The surface covered by this nanobody consisted of an exposed loop, neighbouring helices bearing acidic side chains, and part of a strand. It belonged to a bacterial HTH arsR-type domain-containing protein. Every structure and outcome here was computed from models of the complex, and none was measured in an assay.

Target sequence: MRFEDGMTPENAIKLLANPTRVAVLKWLKSPDEAFADYSQLYPFDQYGVCASLIQDKAGLSQPATSLCLKALHDAGLLEASKVGKWTYYRRREQAVCEMNEAIIRSLQQL

Starting nanobody: EVQLVESGGGLVQPGGSLTLSCAASGFTVSSYAMAWYRQAPGKKRELVAGILTSGRTIYMDSVKGRFTISRDNAKNSVYLQMNSLRAEDTAVYYCARNERSDDGFGFRILSWGQGTLVTVSS

Predicted structure:
């Protein structure tokens, strides 16, 4: 999914105005480092990070975590994989890159 | 004071067997999710096997059928029986105590042992 197909730079800036969403994106950029004190059965770099670990690290309720991850996933910035009853999230690196470039271009017009 | 002391590592031929032991003190092993991790040179640390508080066990795919994790509550110890060893099993093996998690040990690692080296070489 291309970022620009579903979101304007203005909507991307609004999405990122939430510090928890930004923190999750930063953690998922280098999940082995960000979650070094956590474990899960499947490799972080292959599957992403289980939602329960993201919840624990963020210090959020389950509904708040779900809303945060849904917002990022619906924006096309995260990929979700389901194994058993658990959902794993990883960054869509090309989509994040395209979002960043679109924001930079928009800011350069100011 | 929480301590985890691994032992039983060594040099073994391919196809051989080893039993790793983890003697725990300062906590009760049955109250935590206990796990074995391994790290080979130049590679990321990976979860090998785990035993939940319920007694349920979990294994990484490459060791299923070859490795068995077990717990002896009377000795406050955790073991890893490793059979049919392969060269790719060469690593430092660590015993770890985790906060309770569901099926995937997807929770916080609380403490580590110092590790025991397993070398599989002909």
């Amino acid at each position: 999914m291309r970022f620009e197909d579903g979101m304007t730079p203005e909507n991307a800036i609004k999405l990122l105005a939430n510090p928890t969403r930004v923190a999750v994106l930063k953690w998922l950029k280098s999940p082995d480092e960000a979650f070094a004190d956590y474990s899960q059965l499947y490799p972080f770099d292959q599957y992403g990070v289980c939602a329960s670990l993201i919840q624990d690290k963020a210090g959020l309720s389950q509904p708040a975590t779900s809303l945060c991850l849904k917002a990022l996933h619906d924006a096309g910035l995260l990929e979700a994989s389901k194994v058993g009853k658990w959902t794993y999230y990883r960054r869509r690196e090309q989509a994040v890159c395209e979002m960043n470039e679109a924001i930079i271009r928009s800011l350069q017009q100011l | 004071e929480v301590q985890l002391v691994e032992s039983g590592g060594g040099l073994v031929q391919p196809g051989g067997s080893l039993t790793l032991s983890c003697a725990a003190s300062g906590f009760t092993v049955s109250s935590y999710a206990m796990a074995w991790y391994r790290q080979a040179p130049g590679k990321k640390r990976e979860l090998v096997a785990g035993i939940l508080t319920s007694g349920r066990t979990i294994y990484m795919d490459s060791v299923k059928g070859r490795f068995t994790i077990s717990r002896d509550n009377a000795k406050n110890s955790v073991y890893l029986q490793m059979n049919s060893l392969r060269a790719e099993d060469t690593a430092v093996y660590y015993c770890a105590r985790n906060e309770r998690s569901d099926d995937g040990f997807g929770f916080r690692i609380l403490s580590w042992g110092q590790g025991t080296l397993v070398t599989v070489s002909s």

Residues were numbered sequentially along each chain, without an antibody numbering scheme. In the starting binder's framework, Tyr37 hydrogen-bonded to target Ser39, Leu47 lay against target Leu41, and Lys44 formed salt bridges with target Asp32 and Asp45. In its CDR3 loop, Phe107 and Ile109 made backbone-to-backbone hydrogen bonds with target Ser39 and Asp37, respectively, while Arg108 met target Tyr38 and Asp56. Each candidate was made from, and compared with, the best design so far, called the template.

The first candidate changed binder glycine 104 to asparagine, which was predicted to be tolerated, with binding about the same. The glycine, in CDR3, had no lasting contact, whereas the asparagine rested against target Trp86 and hydrogen-bonded to it. Binder Asn98 also gained a hydrogen bond to target Ser39. These added contacts brought no evident benefit, and the starting design remained the template.

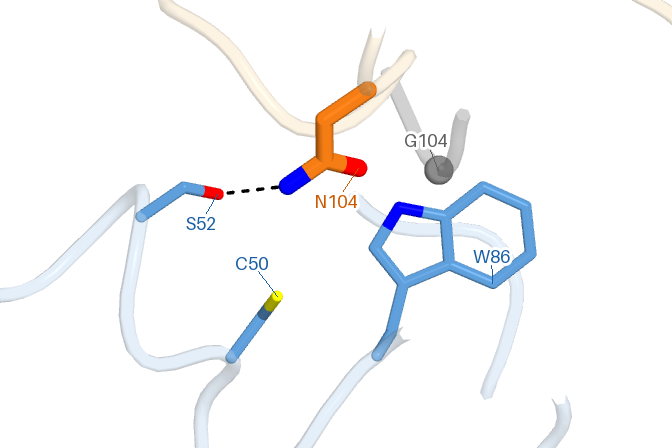
Glycine 104 to asparagine near target Cys50, Ser52 and Trp86, with the old binder laid onto the new pose, the old side chain gray, the new one orange and target residues blue. In every panel, a dashed line is a polar contact in that particular model; a bond that most other predictions lack is treated as absent in the text.

Replacing arginine 108 with alanine in CDR3 was predicted to weaken binding. The arginine had lain along target Tyr38 and formed a salt bridge with target Asp56, and without it the binder could not be placed reliably. A methyl group offers neither the reach nor the charge of arginine, which probably accounted for the loss. Arg108 was kept.

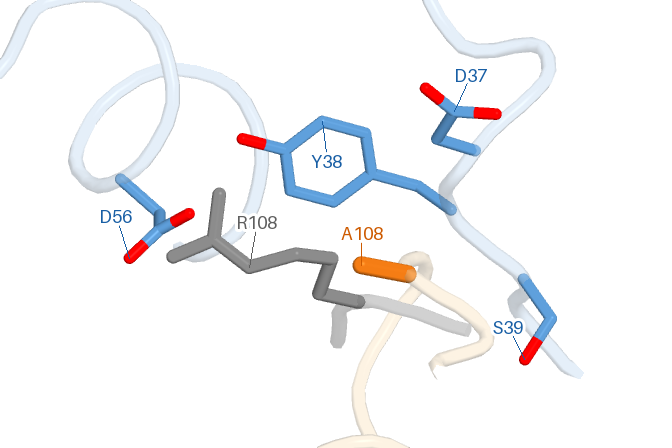
Arginine 108 to alanine, with the variant laid onto the earlier pose beside target Asp37, Tyr38, Ser39 and Asp56.

Glycine 106 to serine, also in CDR3, was predicted to strengthen binding greatly. The glycine had only grazed target Ser39, Gln40, Ser52 and Leu53, but the serine settled against Leu53. Binder Asp102 also gained packing and a hydrogen bond with target Ser52. A small side chain may have filled a gap and steadied this version of the loop against the helix. This candidate became the template.

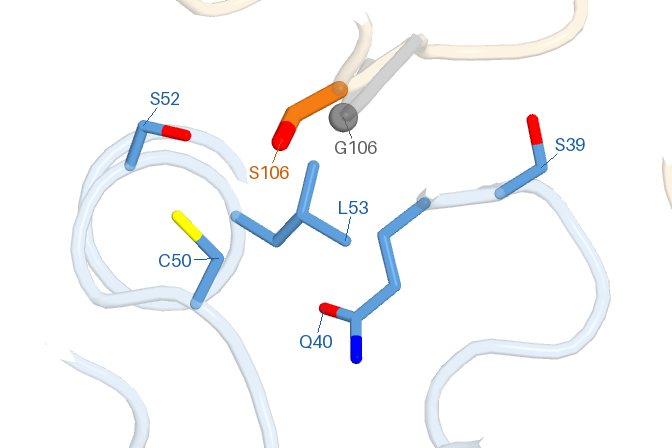
Glycine 106 to serine among target Ser39, Gln40, Cys50, Ser52 and Leu53.

The next candidate combined aspartate 102 to tyrosine with phenylalanine 107 to leucine, and the pair was predicted to be severely damaging. In the template's CDR3, Asp102 had touched and hydrogen-bonded to target Ser52 and Trp86, while Phe107 bonded through its backbone to target Ser39. The candidate gave no trustworthy arrangement of the complex. Exchanging a compact hydrogen-bond acceptor for a bulky ring was a plausible cause, although the leucine could have contributed. Neither replacement was kept.

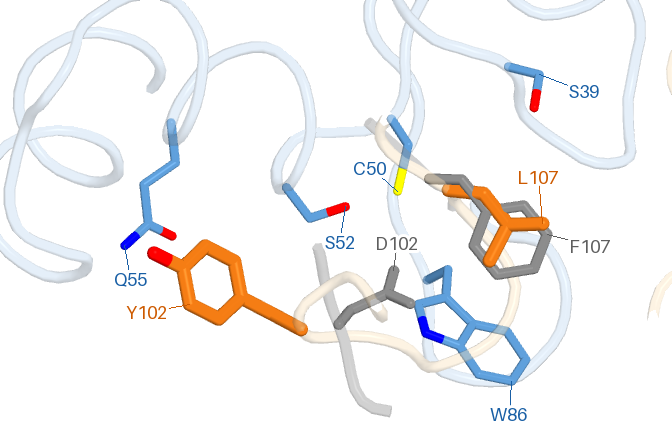
Aspartate 102 to tyrosine and phenylalanine 107 to leucine, with target Ser39, Cys50, Ser52, Gln55 and Trp86.

Changing serine 101 to asparagine was predicted to weaken binding sharply. This CDR3 serine had sat against target Ser52, whereas the asparagine found no stable partner. Binder Asp102 also lost its hold on Ser52 and its packing against target Trp86. Binder Phe105 gained a backbone hydrogen bond with target Leu41 and contact with Trp86, suggesting that the longer polar side chain had shifted the loop into a less useful position. The template stayed as it was.

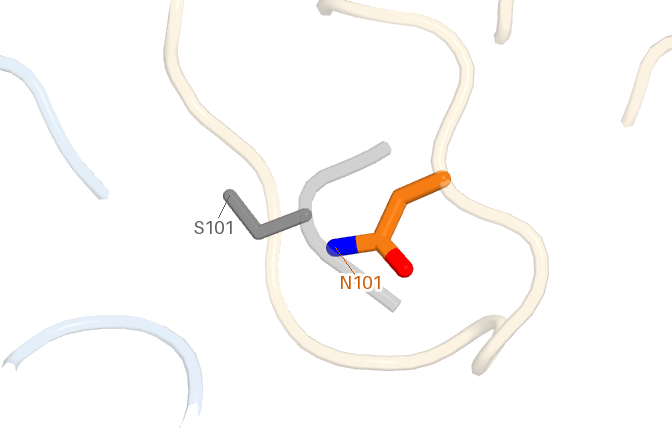
Serine 101 to asparagine, with the old binder laid onto the new pose and no target residue near enough to draw.

Aspartate 102 to tryptophan, together with arginine 108 to methionine, was predicted to be highly damaging. The aspartate had bonded to target Ser52 and Trp86, and the arginine in this template had leaned on target Tyr38. No dependable pose emerged afterwards, so the new contacts were unknown. Crowding at position 102 or loss of charge at either site could have been responsible, and both replacements were dropped.

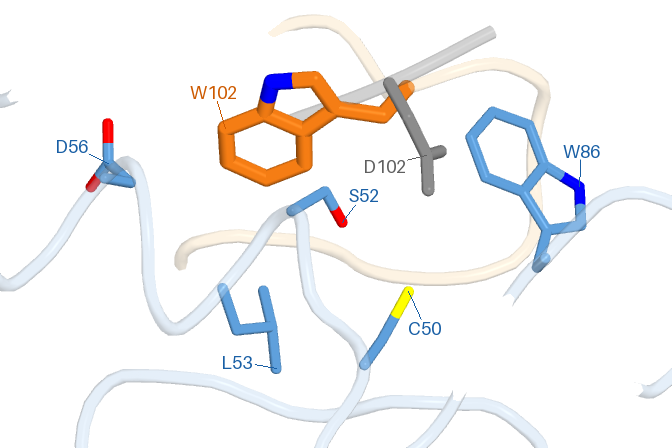
Aspartate 102 to tryptophan beside target Cys50, Ser52, Leu53, Asp56 and Trp86.

On its own, phenylalanine 107 to asparagine was predicted to weaken binding greatly. The phenylalanine's steady link to the target had been its backbone hydrogen bond with Ser39, and the candidate's placement was uncertain. Asparagine has the same backbone groups, so that contact did not explain the result. The ring may instead have helped to shape CDR3, and it was retained.

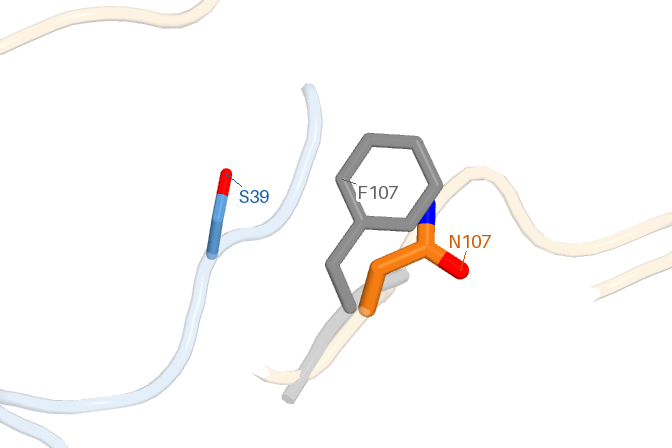
Phenylalanine 107 to asparagine next to target Ser39.

A candidate carrying glycine 104 to phenylalanine and serine 106 to glycine was predicted to bind far more weakly. Gly104 had just brushed target Trp86 and Ser106 had rested on target Leu53, but the altered binder found no convincing position. Undoing the earlier serine replacement probably mattered in this template, though its effect could not be separated from that of the new ring. The candidate was set aside.

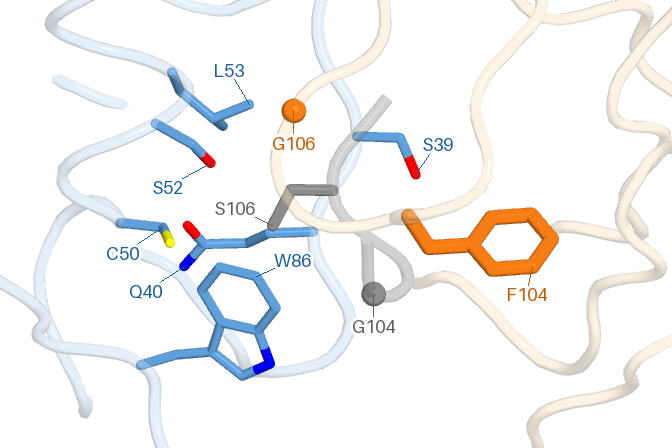
Glycine 104 to phenylalanine and serine 106 to glycine, with target Ser39, Gln40, Cys50, Ser52, Leu53 and Trp86.

Phenylalanine 107 to serine and arginine 108 to lysine were jointly predicted to be damaging. The serine preserved the backbone bond to target Ser39, and the lysine still lay against target Tyr38. Elsewhere, binder Gly104 gained a backbone bond with target Leu41, and binder Ser106 reached target Cys50. However, binder Asp102 let go of target Ser52, and binder Glu99 approached target Asp56, bringing negative charges together. Those costs may have outweighed the gains, and the template was unchanged.

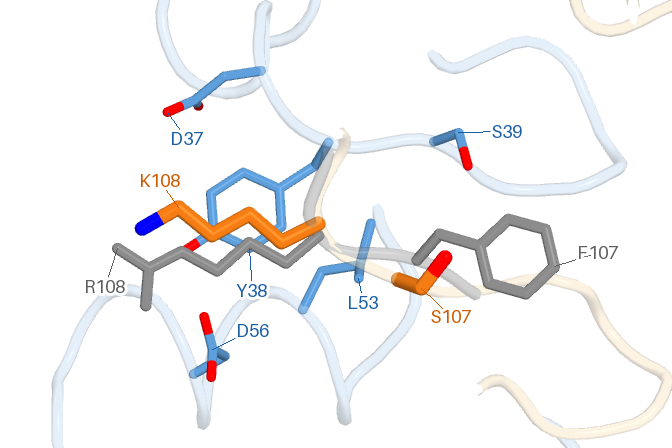
Phenylalanine 107 to serine and arginine 108 to lysine, with target Asp37, Tyr38, Ser39, Leu53 and Asp56.

With glycine 104 to serine, binding was predicted to weaken. The serine made fuller contact with target Trp86 than glycine had, but binder Asp102 again lost its packing and hydrogen bond with target Ser52, and binder Glu99 again neared target Asp56. Since asparagine had been tolerated here in an earlier template, this rearrangement seemed a likelier cause than a simple lack of room. Gly104 stayed.

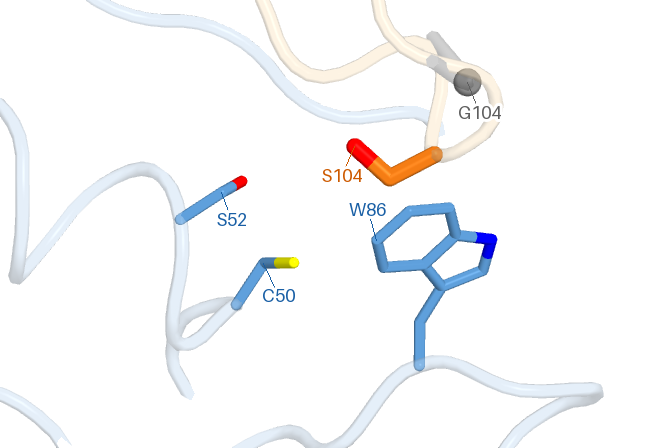
Glycine 104 to serine near target Cys50, Ser52 and Trp86.

In CDR2, isoleucine 58 to glycine was predicted to be advantageous. Both residues made only glancing contact with target Leu41, and the differences appeared elsewhere. Binder Leu47 gained contact with target Gln40, binder Phe105 settled on Leu41, and binder Asp103 formed a salt bridge with target Lys85. Removing the branched side chain may have let the neighbouring residues fit more closely around the target loop. This candidate became the template.

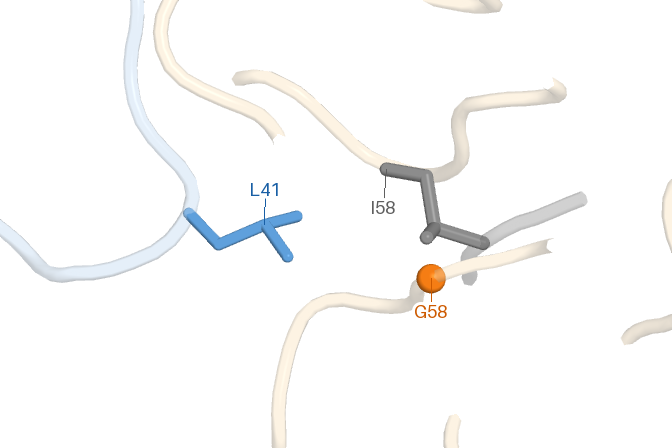
Isoleucine 58 to glycine beside target Leu41.

Phenylalanine 105 to isoleucine, in CDR3, was predicted to be very damaging. The ring had lain against target Leu41, and with isoleucine the complex could not be modelled with confidence. Both side chains are hydrophobic, so the reach or flat shape of the ring was probably important. Phe105 was kept.

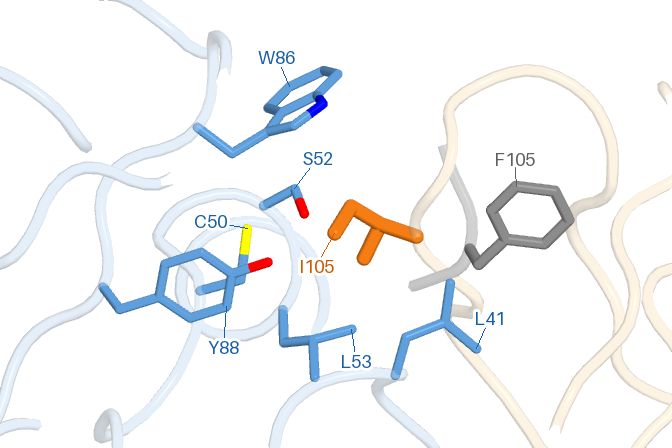
Phenylalanine 105 to isoleucine among target Leu41, Cys50, Ser52, Leu53, Trp86 and Tyr88.

Pairing glycine 58 to isoleucine with aspartate 102 to leucine was predicted to weaken binding greatly. The restored isoleucine made no persistent contact. Leu102 touched target Tyr38, Ser52, Leu53 and Asp56, but could not reproduce the aspartate's hydrogen bonds to Ser52 and Trp86. Binder Asp103 traded its salt bridge with target Lys85 for a hydrogen bond to Ser52, binder Ser106 took over contact with target Gln40 from Leu47, and binder Phe105 gained a backbone bond to target Leu41. The new packing apparently failed to offset the lost polar contacts and the reversal at position 58, so neither replacement was carried forward.

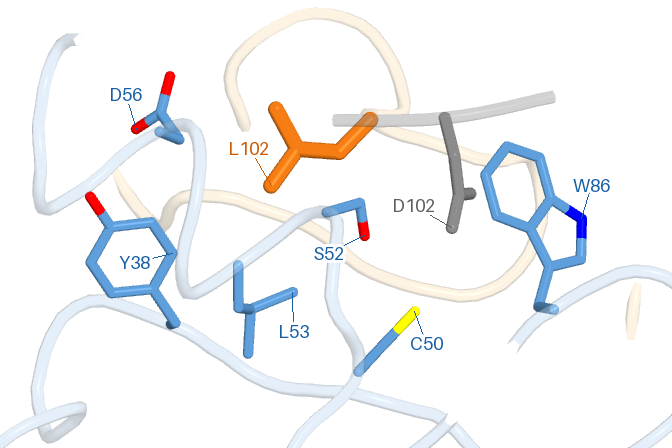
Aspartate 102 to leucine, with target Tyr38, Cys50, Ser52, Leu53, Asp56 and Trp86.

Serine 101 to valine and serine 106 to alanine were together predicted to strengthen binding. Where Ser101 had met only target Ser52, the valine also reached Leu53 and Asp56. Ala106 maintained the contact with target Leu53, although binder Asp103 lost its salt bridge to target Lys85. Compact nonpolar groups plausibly suited the surface around the leucine better than hydroxyls did, but neither replacement could be credited alone. Both entered the template.

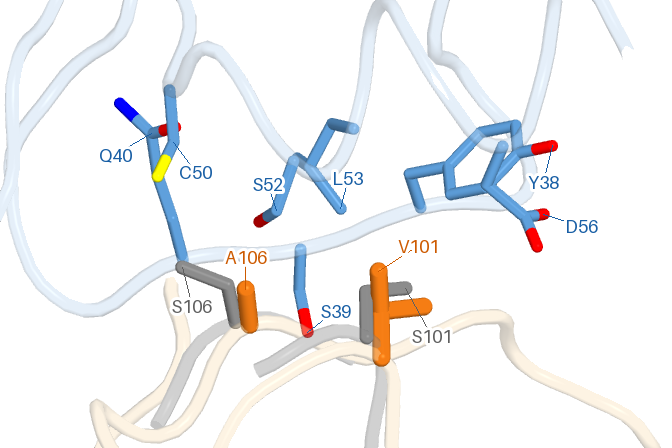
Serine 101 to valine and serine 106 to alanine, with target Tyr38, Ser39, Gln40, Cys50, Ser52, Leu53 and Asp56.

Binder arginine 56 to serine, in CDR2, combined with alanine 106 to glycine, was predicted to be tolerated, leaving binding essentially unchanged. Neither residue at position 56 engaged the target consistently. Gly106 merely skimmed target Ser39 and Leu53, giving up the alanine's closer fit against Leu53. A side chain at 106 may have mattered less now that binder Val101 also covered that leucine, though the paired replacement left this uncertain. The template kept Arg56 and Ala106.

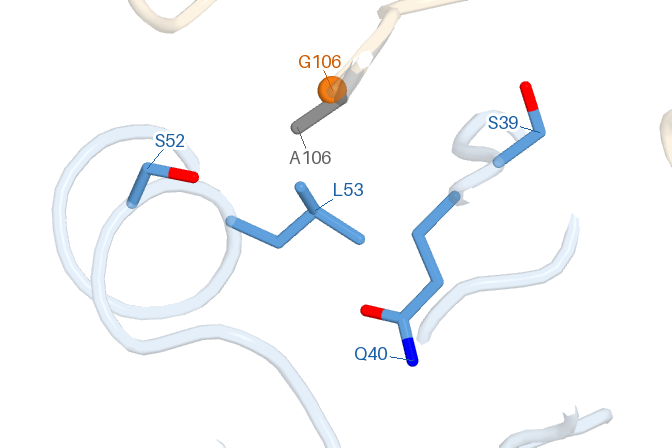
Alanine 106 to glycine near target Ser39, Gln40, Ser52 and Leu53.

Valine 101 to tyrosine with glycine 104 to tryptophan was predicted to be severely damaging. The tryptophan pressed against target Trp86, which the glycine had scarcely reached. The tyrosine, however, kept none of the valine's contacts with target Ser52, Leu53 and Asp56, and binder Asp102 lost its packing on Ser52. One or both large rings probably displaced CDR3 from the helix, and neither was kept.

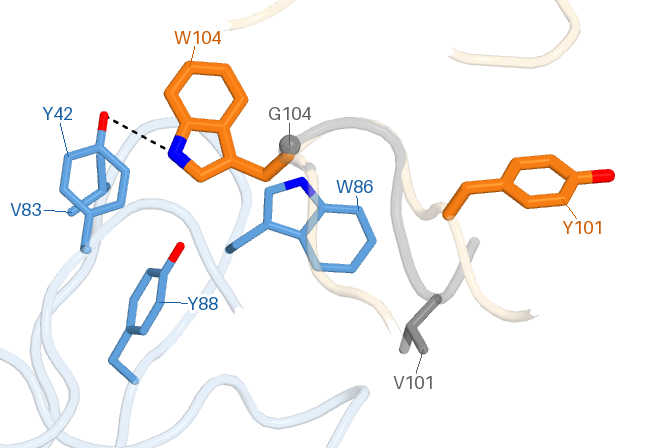
Valine 101 to tyrosine and glycine 104 to tryptophan, with the old binder laid onto the new pose near target Tyr42, Val83, Trp86 and Tyr88.

The best design overall carried isoleucine 58 to glycine, serine 101 to valine and glycine 106 to alanine. It was predicted to bind far more strongly than the starting nanobody, and its interface was modelled with confidence.

Its sequence: EVQLVESGGGLVQPGGSLTLSCAASGFTVSSYAMAWYRQAPGKKRELVAGILTSGRTGYMDSVKGRFTISRDNAKNSVYLQMNSLRAEDTAVYYCARNERVDDGFAFRILSWGQGTLVTVSS

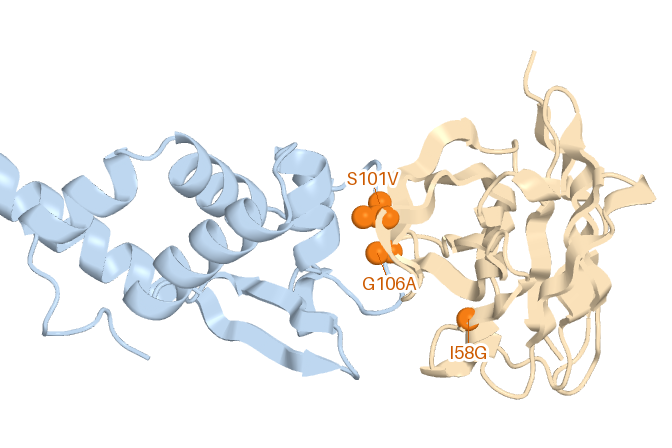
The whole final complex, with the target pale blue, the binder pale orange and the side chains that differ from the start as orange spheres.

Along the target loop, the predictions favored backbone pairing from binder positions 107 and 109 to target Ser39 and Asp37, with phenylalanine at 107. They also favored phenylalanine at 105 against target Leu41, arginine at 108 spanning target Tyr38 and Asp56, and glycine over isoleucine at 58. The framework supplied further contacts that were never varied: Tyr37 with target Ser39, Lys44 with target Asp32 and Asp45, Arg45 with the backbone of target Ala36, and Leu47 with target Gln40 and Leu41.

Against the target helix bearing Ser52 and Leu53, the favored combination was a compact hydrophobic valine at 101, an aspartate at 102 hydrogen-bonded to Ser52 beside target Trp86, and a small residue at 106. Glycine was sufficient at 104. The predictions argued against longer polar side chains at 101 and against bringing binder Glu99 close to target Asp56. They also disfavored large rings at 101, 102 or 104 and leucine at 102, although each of these was tried only alongside another replacement. New contacts elsewhere never improved predicted binding when they came at the expense of Asp102's hold on target Ser52.